# Variants of a minibinder against a BclA C-terminal domain-containing protein

The target is a BclA C-terminal domain-containing protein from Bacillales.

Target sequence: MLNILDFEFEEVPIGGGSLPLAVNAGASELPLTEIWLSVTGSNQYIFMYSTIGWQAQITTTSIAPELVFRIRRGGFGTNSPIVFQTSDSALLIGNTAISMNIGMTTAFNHTELPPMSVIGVAQQYFLTVQNIGVGNASIVGPVNLTGFVLG

Starting binder sequence: MSYEESKKDAIDLAKNIADVLKSDEEPEEAFELLGYHFREFTEENGSGAKNLHKKDFAKYMKENQ

A model of the two together, with the target as the first chain:
């Protein structure tokens, strides 16, 4: 049996906030959304689930954006610890003679026992994105970040 | 998918999560089941259905703590 000790979630709907957000090749990592979670004891788990709606701009065959989605603790800058990351790509099979957009939904979950340093201090968790591929993309939403503190 | 169908699916997700958390499953197994339910929901409804029914989902989660 696990008790819910804290529960937070955030959503950015289609057209909400800064969406659509361009995530172009070579650009810096960008924040998408954030939640606050409070861990009060050493045997408390964090479980997170996220979904991100995005579009790949496809202008040539077999070249596509490759997006890295990260969860960072404490901030969204490069000095903030990465607690989770994953990548996703809109790989196109075949040729295209025209520009087109391909809709994607990336989803992931993450579980951790947080370090002792976060116990007793409310922690901010940022969901971020960076395009490490050669194609261009945009985040169109929805963007969701859900977190539970379980013990 | 209709508004009422997606609302029901969001409430059902919250029910499944609550049931997993109240079960005798070990923590690692419980987290695997949570991930399963969230993924199944996203595959059936897309990410937008949970956003549409955020209040109903959150209400159920709070009532079943």
């Amino acid at each position: 049996m696990l008790n819910i000790l804290d529960f937070e979630f955030e959503e950015v709907p289609i057209g909400g906030g800064s969406l659509p957000l361009a995530v172009n090749a070579g650009a810096s990592e960008l924040p998408l959304t954030e939640i606050w979670l409070s861990v009060t004891g050493s045997n408390q788990y964090i479980f997170m689930y996220s979904t991100i709606g995005w579009q790949a701009q496809i202008t040539t065959t077999s070249i596509a954006p490759e997006l890295v989605f990260r969860i960072r603790r404490g901030g969204f800058g490069t000095n903030s610890p990465i607690v989770f990351q994953t990548s996703d790509s809109a790989l196109l099979i075949g040729n295209t003679a025209i520009s087109m957009n391909i809709g994607m939904t990336t989803a992931f979950n993450h579980t951790e026992l947080p370090p002792m340093s976060v116990i007793g201090v409310a922690q901010q968790y940022f969901l971020t994105v960076q395009n490490i591929g050669v194609g261009n993309a945009s985040i169109v939403g929805p963007v969701n970040l859900t977190g539970f503190v379980l013990g | 998918m209709s508004y009422e169908e997606s609302k029901k699916d969001a409430i059902d997700l919250a029910k499944n999560i609550a049931d997993v958390l109240k079960s005798d499953e070990e923590p690692e197994e419980a987290f695997e089941l949570l991930g399963y339910h969230f993924r199944e929901f996203t595959e059936e409804n897309g990410s937008g259905a949970k956003n549409l029914h955020k209040k109903d989902f959150a209400k159920y989660m709070k009532e079943n703590q």

All structures and binding outcomes here are computational predictions, and none has been measured.

## 1. R39E/S47L

R39E/S47L scores about level with the starting design, which remains the parent. In the binder's second helix, R39 hydrogen-bonds to target N109, whereas glutamate only grazes target Y49. In the third helix, leucine at 47 rests against target T105, which serine hardly reaches. A lost hydrogen bond and added packing may cancel, or neither may matter much.

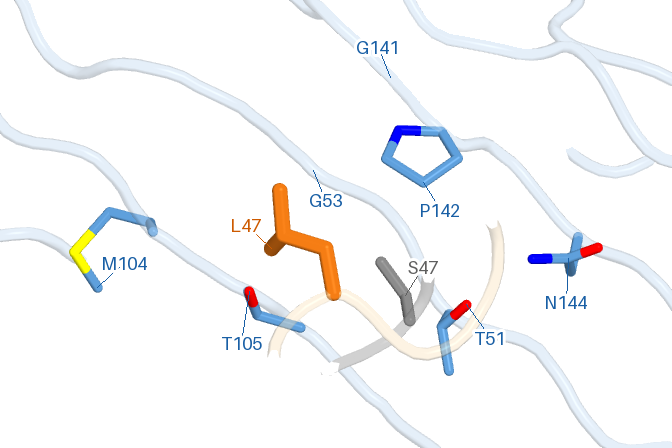
S47L, with the old side chain in gray, the new one in orange and target residues, including T105 and P142, in blue. Throughout, dashed lines are the polar contacts of just the one model drawn; the description keeps to bonds found in a majority of the models.

## 2. A18L/M61L

A18L/M61L is predicted to bind far more tightly and becomes the parent. In the third helix, L61 keeps methionine's contacts with target F7 and F148 and adds I4. In the first, L18 brushes that same I4, where alanine has no steady contact. The leucines plausibly fill out this hydrophobic patch, although their contributions cannot be separated. Binder K54 and Q65 also gain hydrogen bonds to the target backbone.

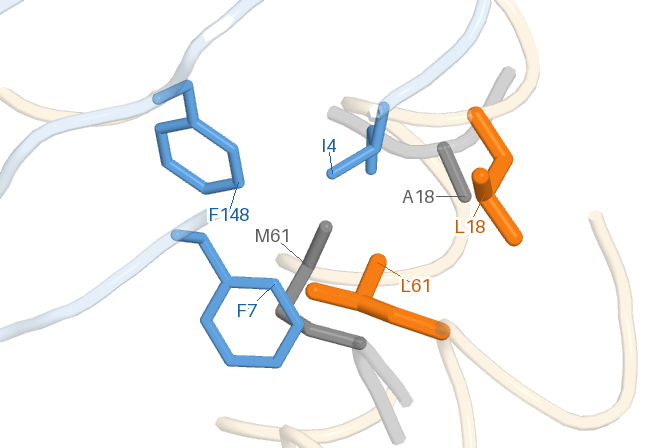
M61L and A18L beside target I4, F7 and F148.

## 3. F31L/A58K

With F31L/A58K, predicted binding is essentially unchanged, and the parent stays. Binder F31, in the second helix, lies against target L2, Y45, T111 and L150. Leucine keeps Y45 and T111 and trades the others for F47. Binder K58 retains alanine's contact with target F7 and adds a salt bridge to E8. Either a smaller hydrophobic residue suffices at 31, or the salt bridge offsets its cost.

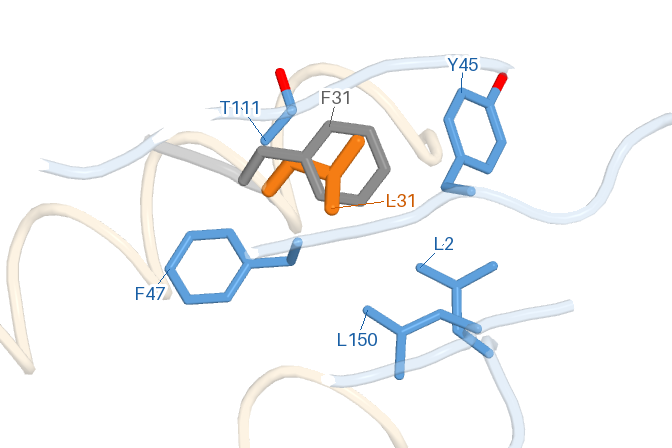
F31L among target L2, Y45, F47, T111 and L150.

## 4. L21R/F38W

L21R/F38W is far inferior by the score and is dropped. The variant cannot be placed reliably on the target, so only the parent's contacts offer clues. Binder L21 nestles among target L2, I4 and L150 and shares a backbone hydrogen bond with L2, while binder F38 meets target F47, Y49, T146 and F148. Arginine would bring charge into a nonpolar site, and tryptophan may crowd an aromatic one.

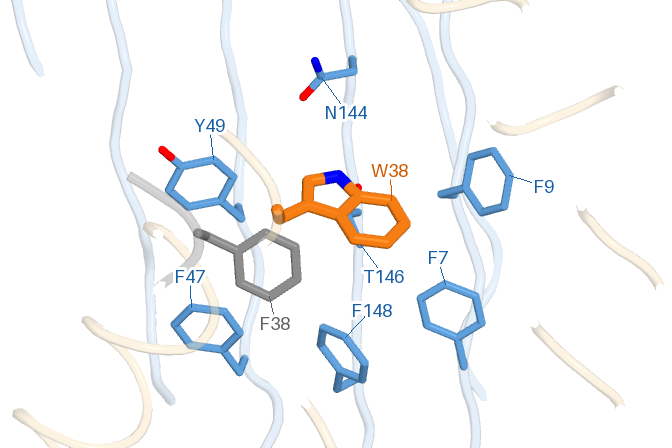
F38W with target residues including F47, Y49, T146 and F148.

## 5. P27T/S47D

P27T/S47D is predicted to bind much more weakly, and the parent is kept. No dependable complex emerges. In the parent, P27 of the second helix leans on target Y45, and S47 just reaches target P142. Threonine may forfeit a favorable fit between proline and an aromatic ring, while aspartate may place charge where water has poor access.

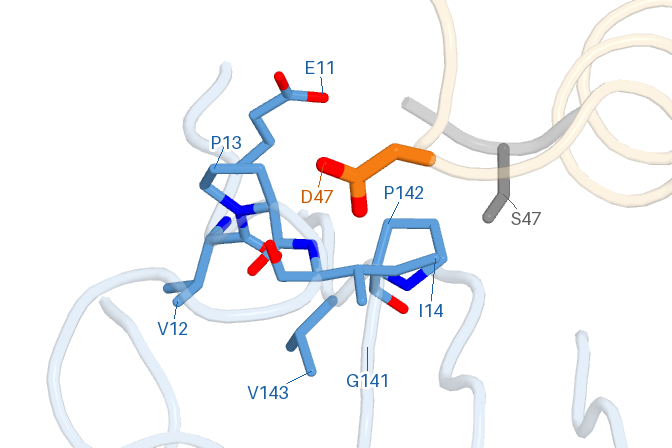
S47D superimposed on the parent's pose, near target E11, P142 and V143.

## 6. R39D/K50L/L52F

R39D/K50L/L52F is superior by the score, and all three changes carry forward. The short D39 hydrogen-bonds to target Y49, which arginine only skims. L50 settles against target F9, replacing a lysine with only marginal contact to target E11, while F52 gives up leucine's contact with F9. Binder N51 also gains hydrogen bonds to target E11 and N144. The benefit may come from these polar contacts, the nonpolar residue at 50, or both.

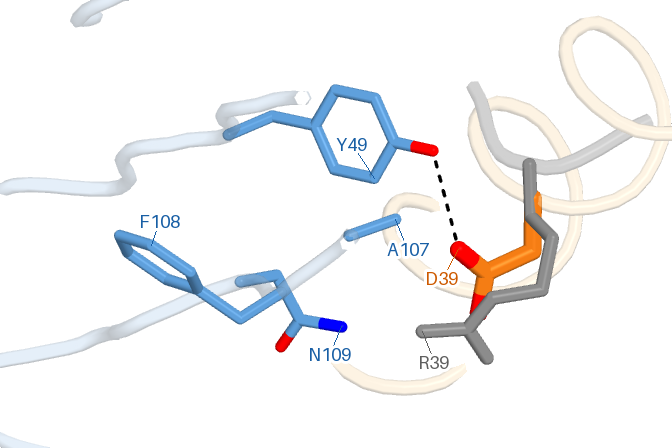
R39D beside target Y49, A107, F108 and N109.

## 7. F38I/T42W/N51I

Predicted binding is far weaker for F38I/T42W/N51I, which is set aside. I38 still meets target F47 and Y49 but lacks phenylalanine's reach to F148 and its backbone hydrogen bond to Y49. W42 lies against Y49 without threonine's hydrogen bond. I51 remains beside target E11 but cannot reproduce asparagine's hydrogen bonds to E11 and N144. Each change removes an interaction, so any could contribute.

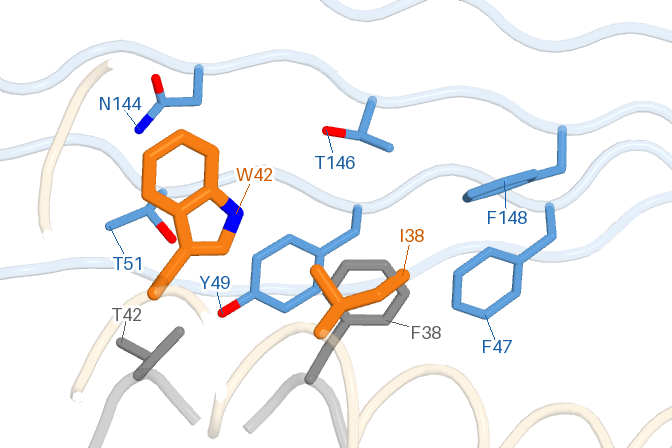
F38I and T42W with target residues including F47, Y49, T51 and F148.

## 8. F31H/F38M

F31H/F38M scores far below the parent and is not retained. The more polar H31 holds target Y45 and T111 but loses L2 and L150. The flexible M38 holds target F47 and Y49 but, like isoleucine, misses F148. Broad nonpolar rings seem well suited to bridging these target side chains, though the cost of each replacement is unresolved.

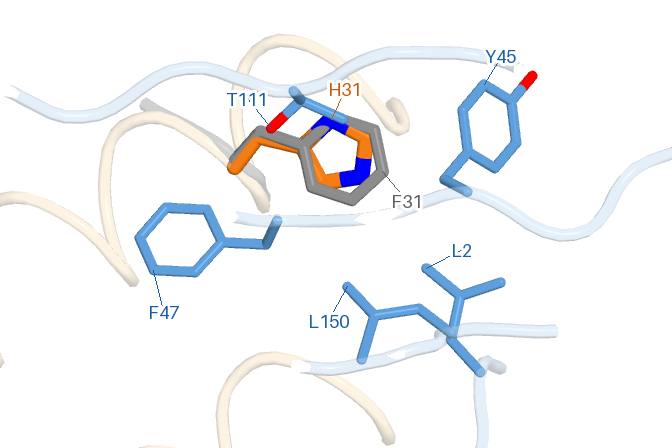
F31H and the surrounding target L2, Y45, F47, T111 and L150.

## 9. F52L/A58M

F52L/A58M is predicted to bind more tightly and takes over as parent. Binder position 52 returns to leucine, and neither residue there has a steady target contact in this comparison. Methionine at 58 extends alanine's contact with target F7 to include F9, and binder N51 gains a hydrogen bond to the backbone of target V143. Fuller coverage of the aromatic rings may help, but so may an indirect effect of L52.

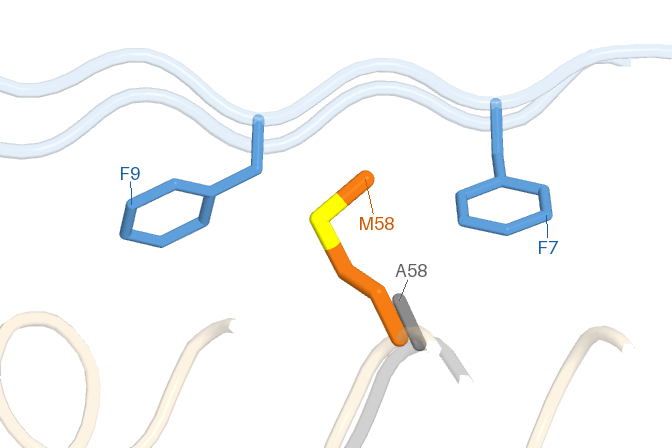
A58M next to target F7 and F9.

## 10. F31M/L34E/F57M

By the score, F31M/L34E/F57M is far inferior, so the parent stands. M31 keeps target T111 and L150 and picks up F47, but loses L2 and Y45. M57 lacks even phenylalanine's light contact with target F148. E34 lies against target F47 just as leucine does, yet a carboxylate is a poor partner for a nonpolar ring. A contact can thus persist while its chemistry probably turns unfavorable.

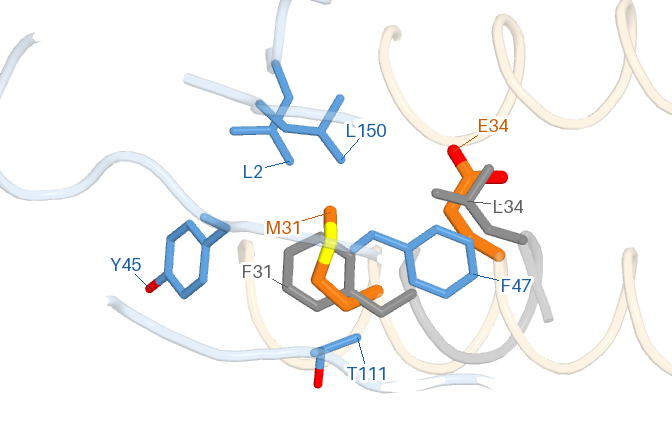
F31M and L34E with target L2, Y45, F47, T111 and L150.

## 11. F31W/L61V

F31W/L61V is expected to bind much more weakly and is discarded. W31 reaches the same target residues as phenylalanine, but binder P27 loses target Y45, and binder S23 loses its backbone hydrogen bond to target M1. The larger ring may displace its neighbors. Meanwhile, V61 meets target I4 in place of F7 and F148, suggesting that valine is too short for the aromatic pair.

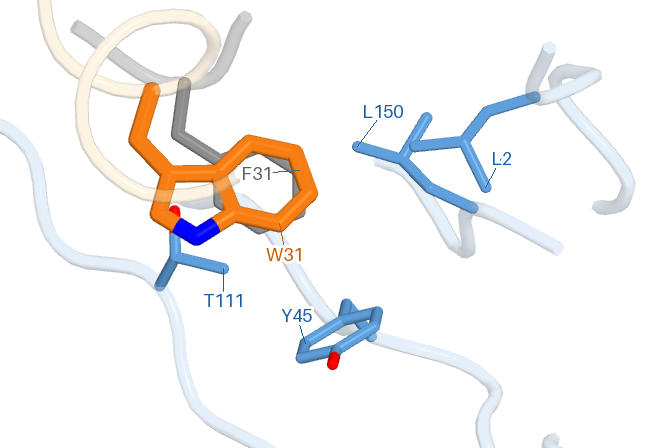
F31W amid target L2, Y45, T111 and L150.

## 12. L34D/G35T

L34D/G35T falls far behind in score, leaving the parent in place. Its binding geometry is uncertain. In the parent, L34 covers target F47, and G35 makes glancing contact with target F47 and N109. Aspartate, like glutamate before it, would set a charge against the ring, and threonine may need room that glycine does not.

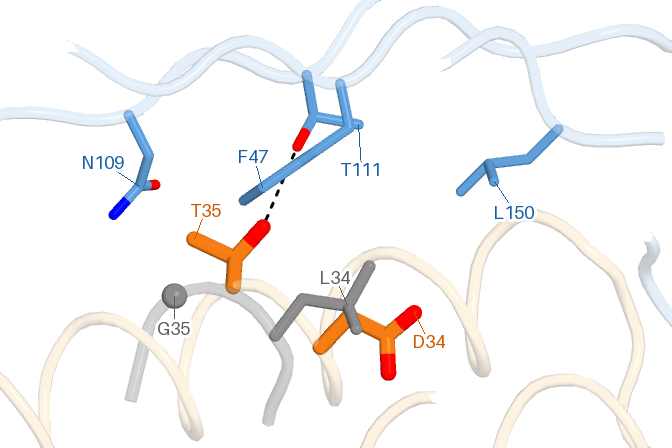
G35T and L34D near target F47, N109, T111 and L150.

## 13. I17R/A30S/F31Y

I17R/A30S/F31Y is predicted to bind far more weakly and goes no further. Modelling finds no convincing arrangement for it. The parent's I17 and A30 sit at the fringes of target F148 and L2, respectively, while its F31 occupies a largely nonpolar site. All three changes add polarity near hydrophobic surface, a plausible shared liability.

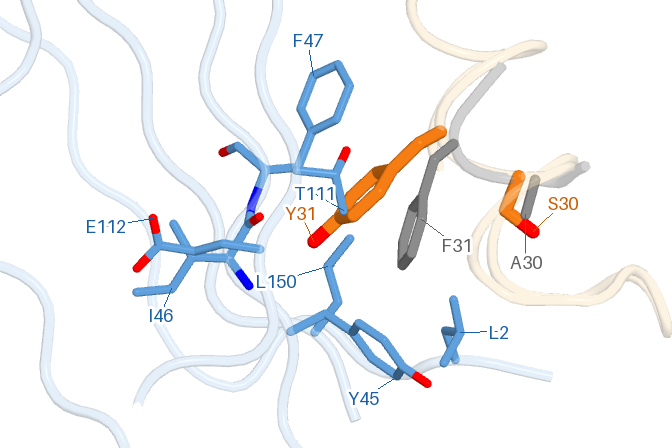
F31Y and A30S overlaid on the parent's pose, with target residues including L2, Y45, T111 and L150.

## 14. T42V/M58A

T42V/M58A is superior by the score and becomes the parent. Valine has nearly threonine's shape, and it exchanges the hydrogen bond to target Y49 for nonpolar contact with Y49 and T51. Binder L50 now also meets target Y49 and N144. Restoring A58 keeps target F7 but gives up F9, so methionine's extra reach appears dispensable here. Closer packing around Y49 is the likelier source of the gain, though V42 is not tested alone.

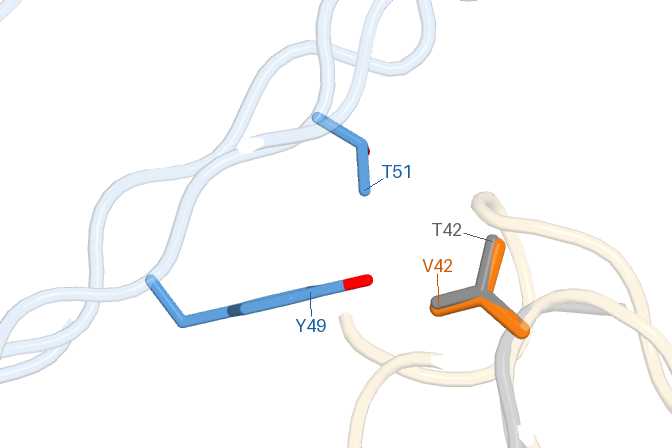
T42V beside target Y49 and T51.

## 15. L21M/L34R

L21M/L34R brings a large drop in predicted binding and is rejected. With no trustworthy model of the complex, the new contacts are unknown. Arginine would put positive charge beside target F47, where both acidic replacements of binder L34 also accompany large losses. Methionine preserves the hydrophobic character of binder L21 but may fit target L2, I4 and L150 less snugly.

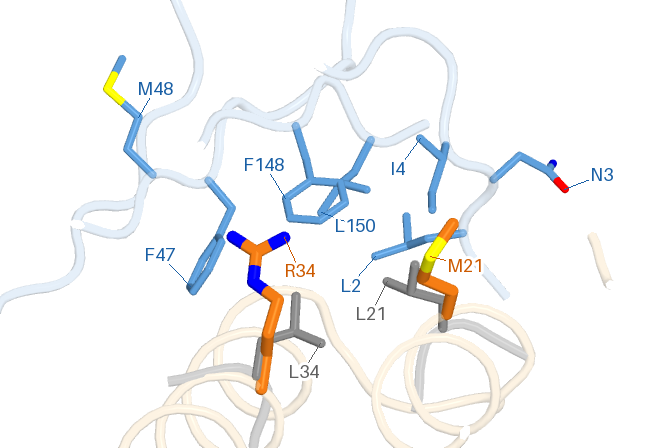
L21M and L34R placed on the parent's pose, near target L2, I4, F47 and L150.

## 16. S47A/N51Y

S47A/N51Y is inferior by the score, and neither change is kept. A47 preserves serine's contact with target T51 and adds a hydrogen bond from its backbone to target N144. Y51 touches target E11 but loses asparagine's hydrogen bonds to E11 and N144. Binder K54 also loses its salt bridge to E11, and binder L50 its packing, so the bulky tyrosine may disturb the whole neighborhood.

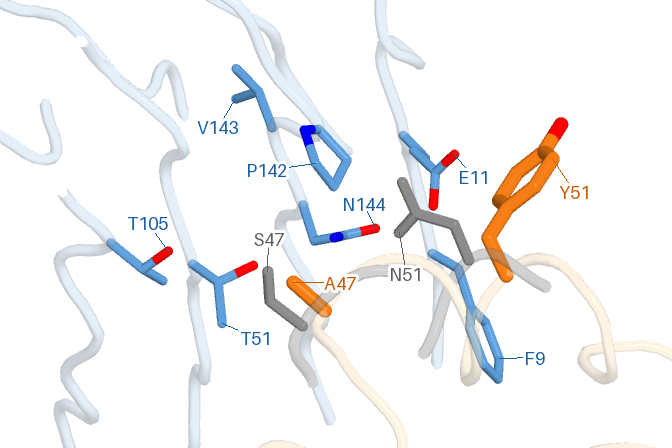
S47A and N51Y with target residues including E11, T51 and N144.

## 17. L18F/L61F

L18F/L61F is predicted to bind more weakly, so both leucines stay. F18 loses leucine's slight contact with target I4. F61 keeps target F7 and F148 and adds I4, while binder Q65 loses its hydrogen bond to the I4 backbone. The contacts do not clearly explain the decline, although the larger rings may strain the fit.

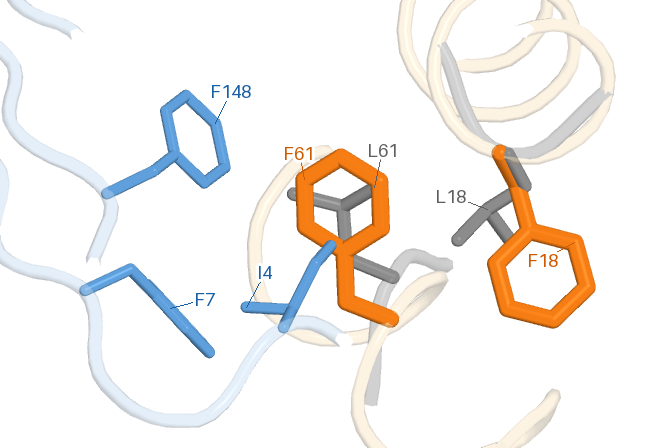
L61F and L18F alongside target I4, F7 and F148.

## 18. P27V/L50F

P27V/L50F is far inferior by the score, and the parent is unchanged. The variant has no well-defined placement on the target. Like threonine earlier, valine removes the binder's proline ring from beside target Y45. Phenylalanine at 50 may be too large for the space leucine occupies against target Y49 and N144. Either could account for the loss.

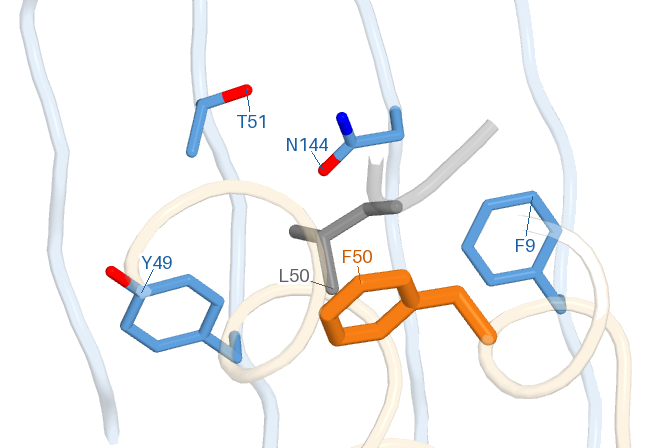
L50F mapped onto the parent's pose, with target F9, Y49, T51 and N144.

## The final design and what the target favors

The best design is variant 14. It differs from the start by A18L/R39D/T42V/K50L/M61L and is predicted to bind far more tightly, with a confidently modelled interface.

Final binder sequence: MSYEESKKDAIDLAKNILDVLKSDEEPEEAFELLGYHFDEFVEENGSGALNLHKKDFAKYLKENQ

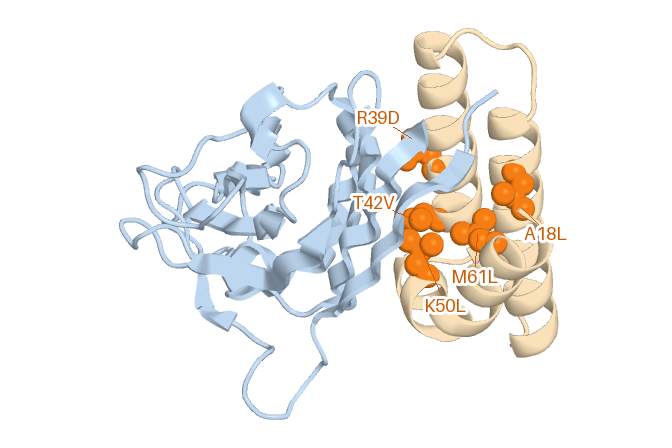
The whole final complex, with the target in pale blue, the binder in pale orange and side chains that differ from the start as orange spheres.

The predictions favor a binder that lays closely fitted nonpolar side chains across the target's strands. Binder L21 and F31 cover the region around target L2 and L150, and binder P27 rests on target Y45. Binder L34 and F38 cover target F47, with F38 extending to Y49 and F148. Leucine at binder 61, introduced together with L18, suits target F7 and F148, while binder V42 and L50 supply aliphatic surface around target Y49.

The favored polar residues have specific partners: binder D39 with target Y49, binder N51 with target E11 and N144, and binder K54 with E11. Backbone hydrogen bonds from binder L21 and S23 hold target L2 and M1. Binder positions 52 and 58 appear more permissive.

Because the changes come in groups, the cautions for single positions are inferences. The predictions argue against charge at binder 17, 21 or 34, against replacing P27, F38 or N51, and against valine or phenylalanine at 61. At 31 they favor keeping phenylalanine over larger or more polar rings, with leucine the only replacement tried that appears tolerated.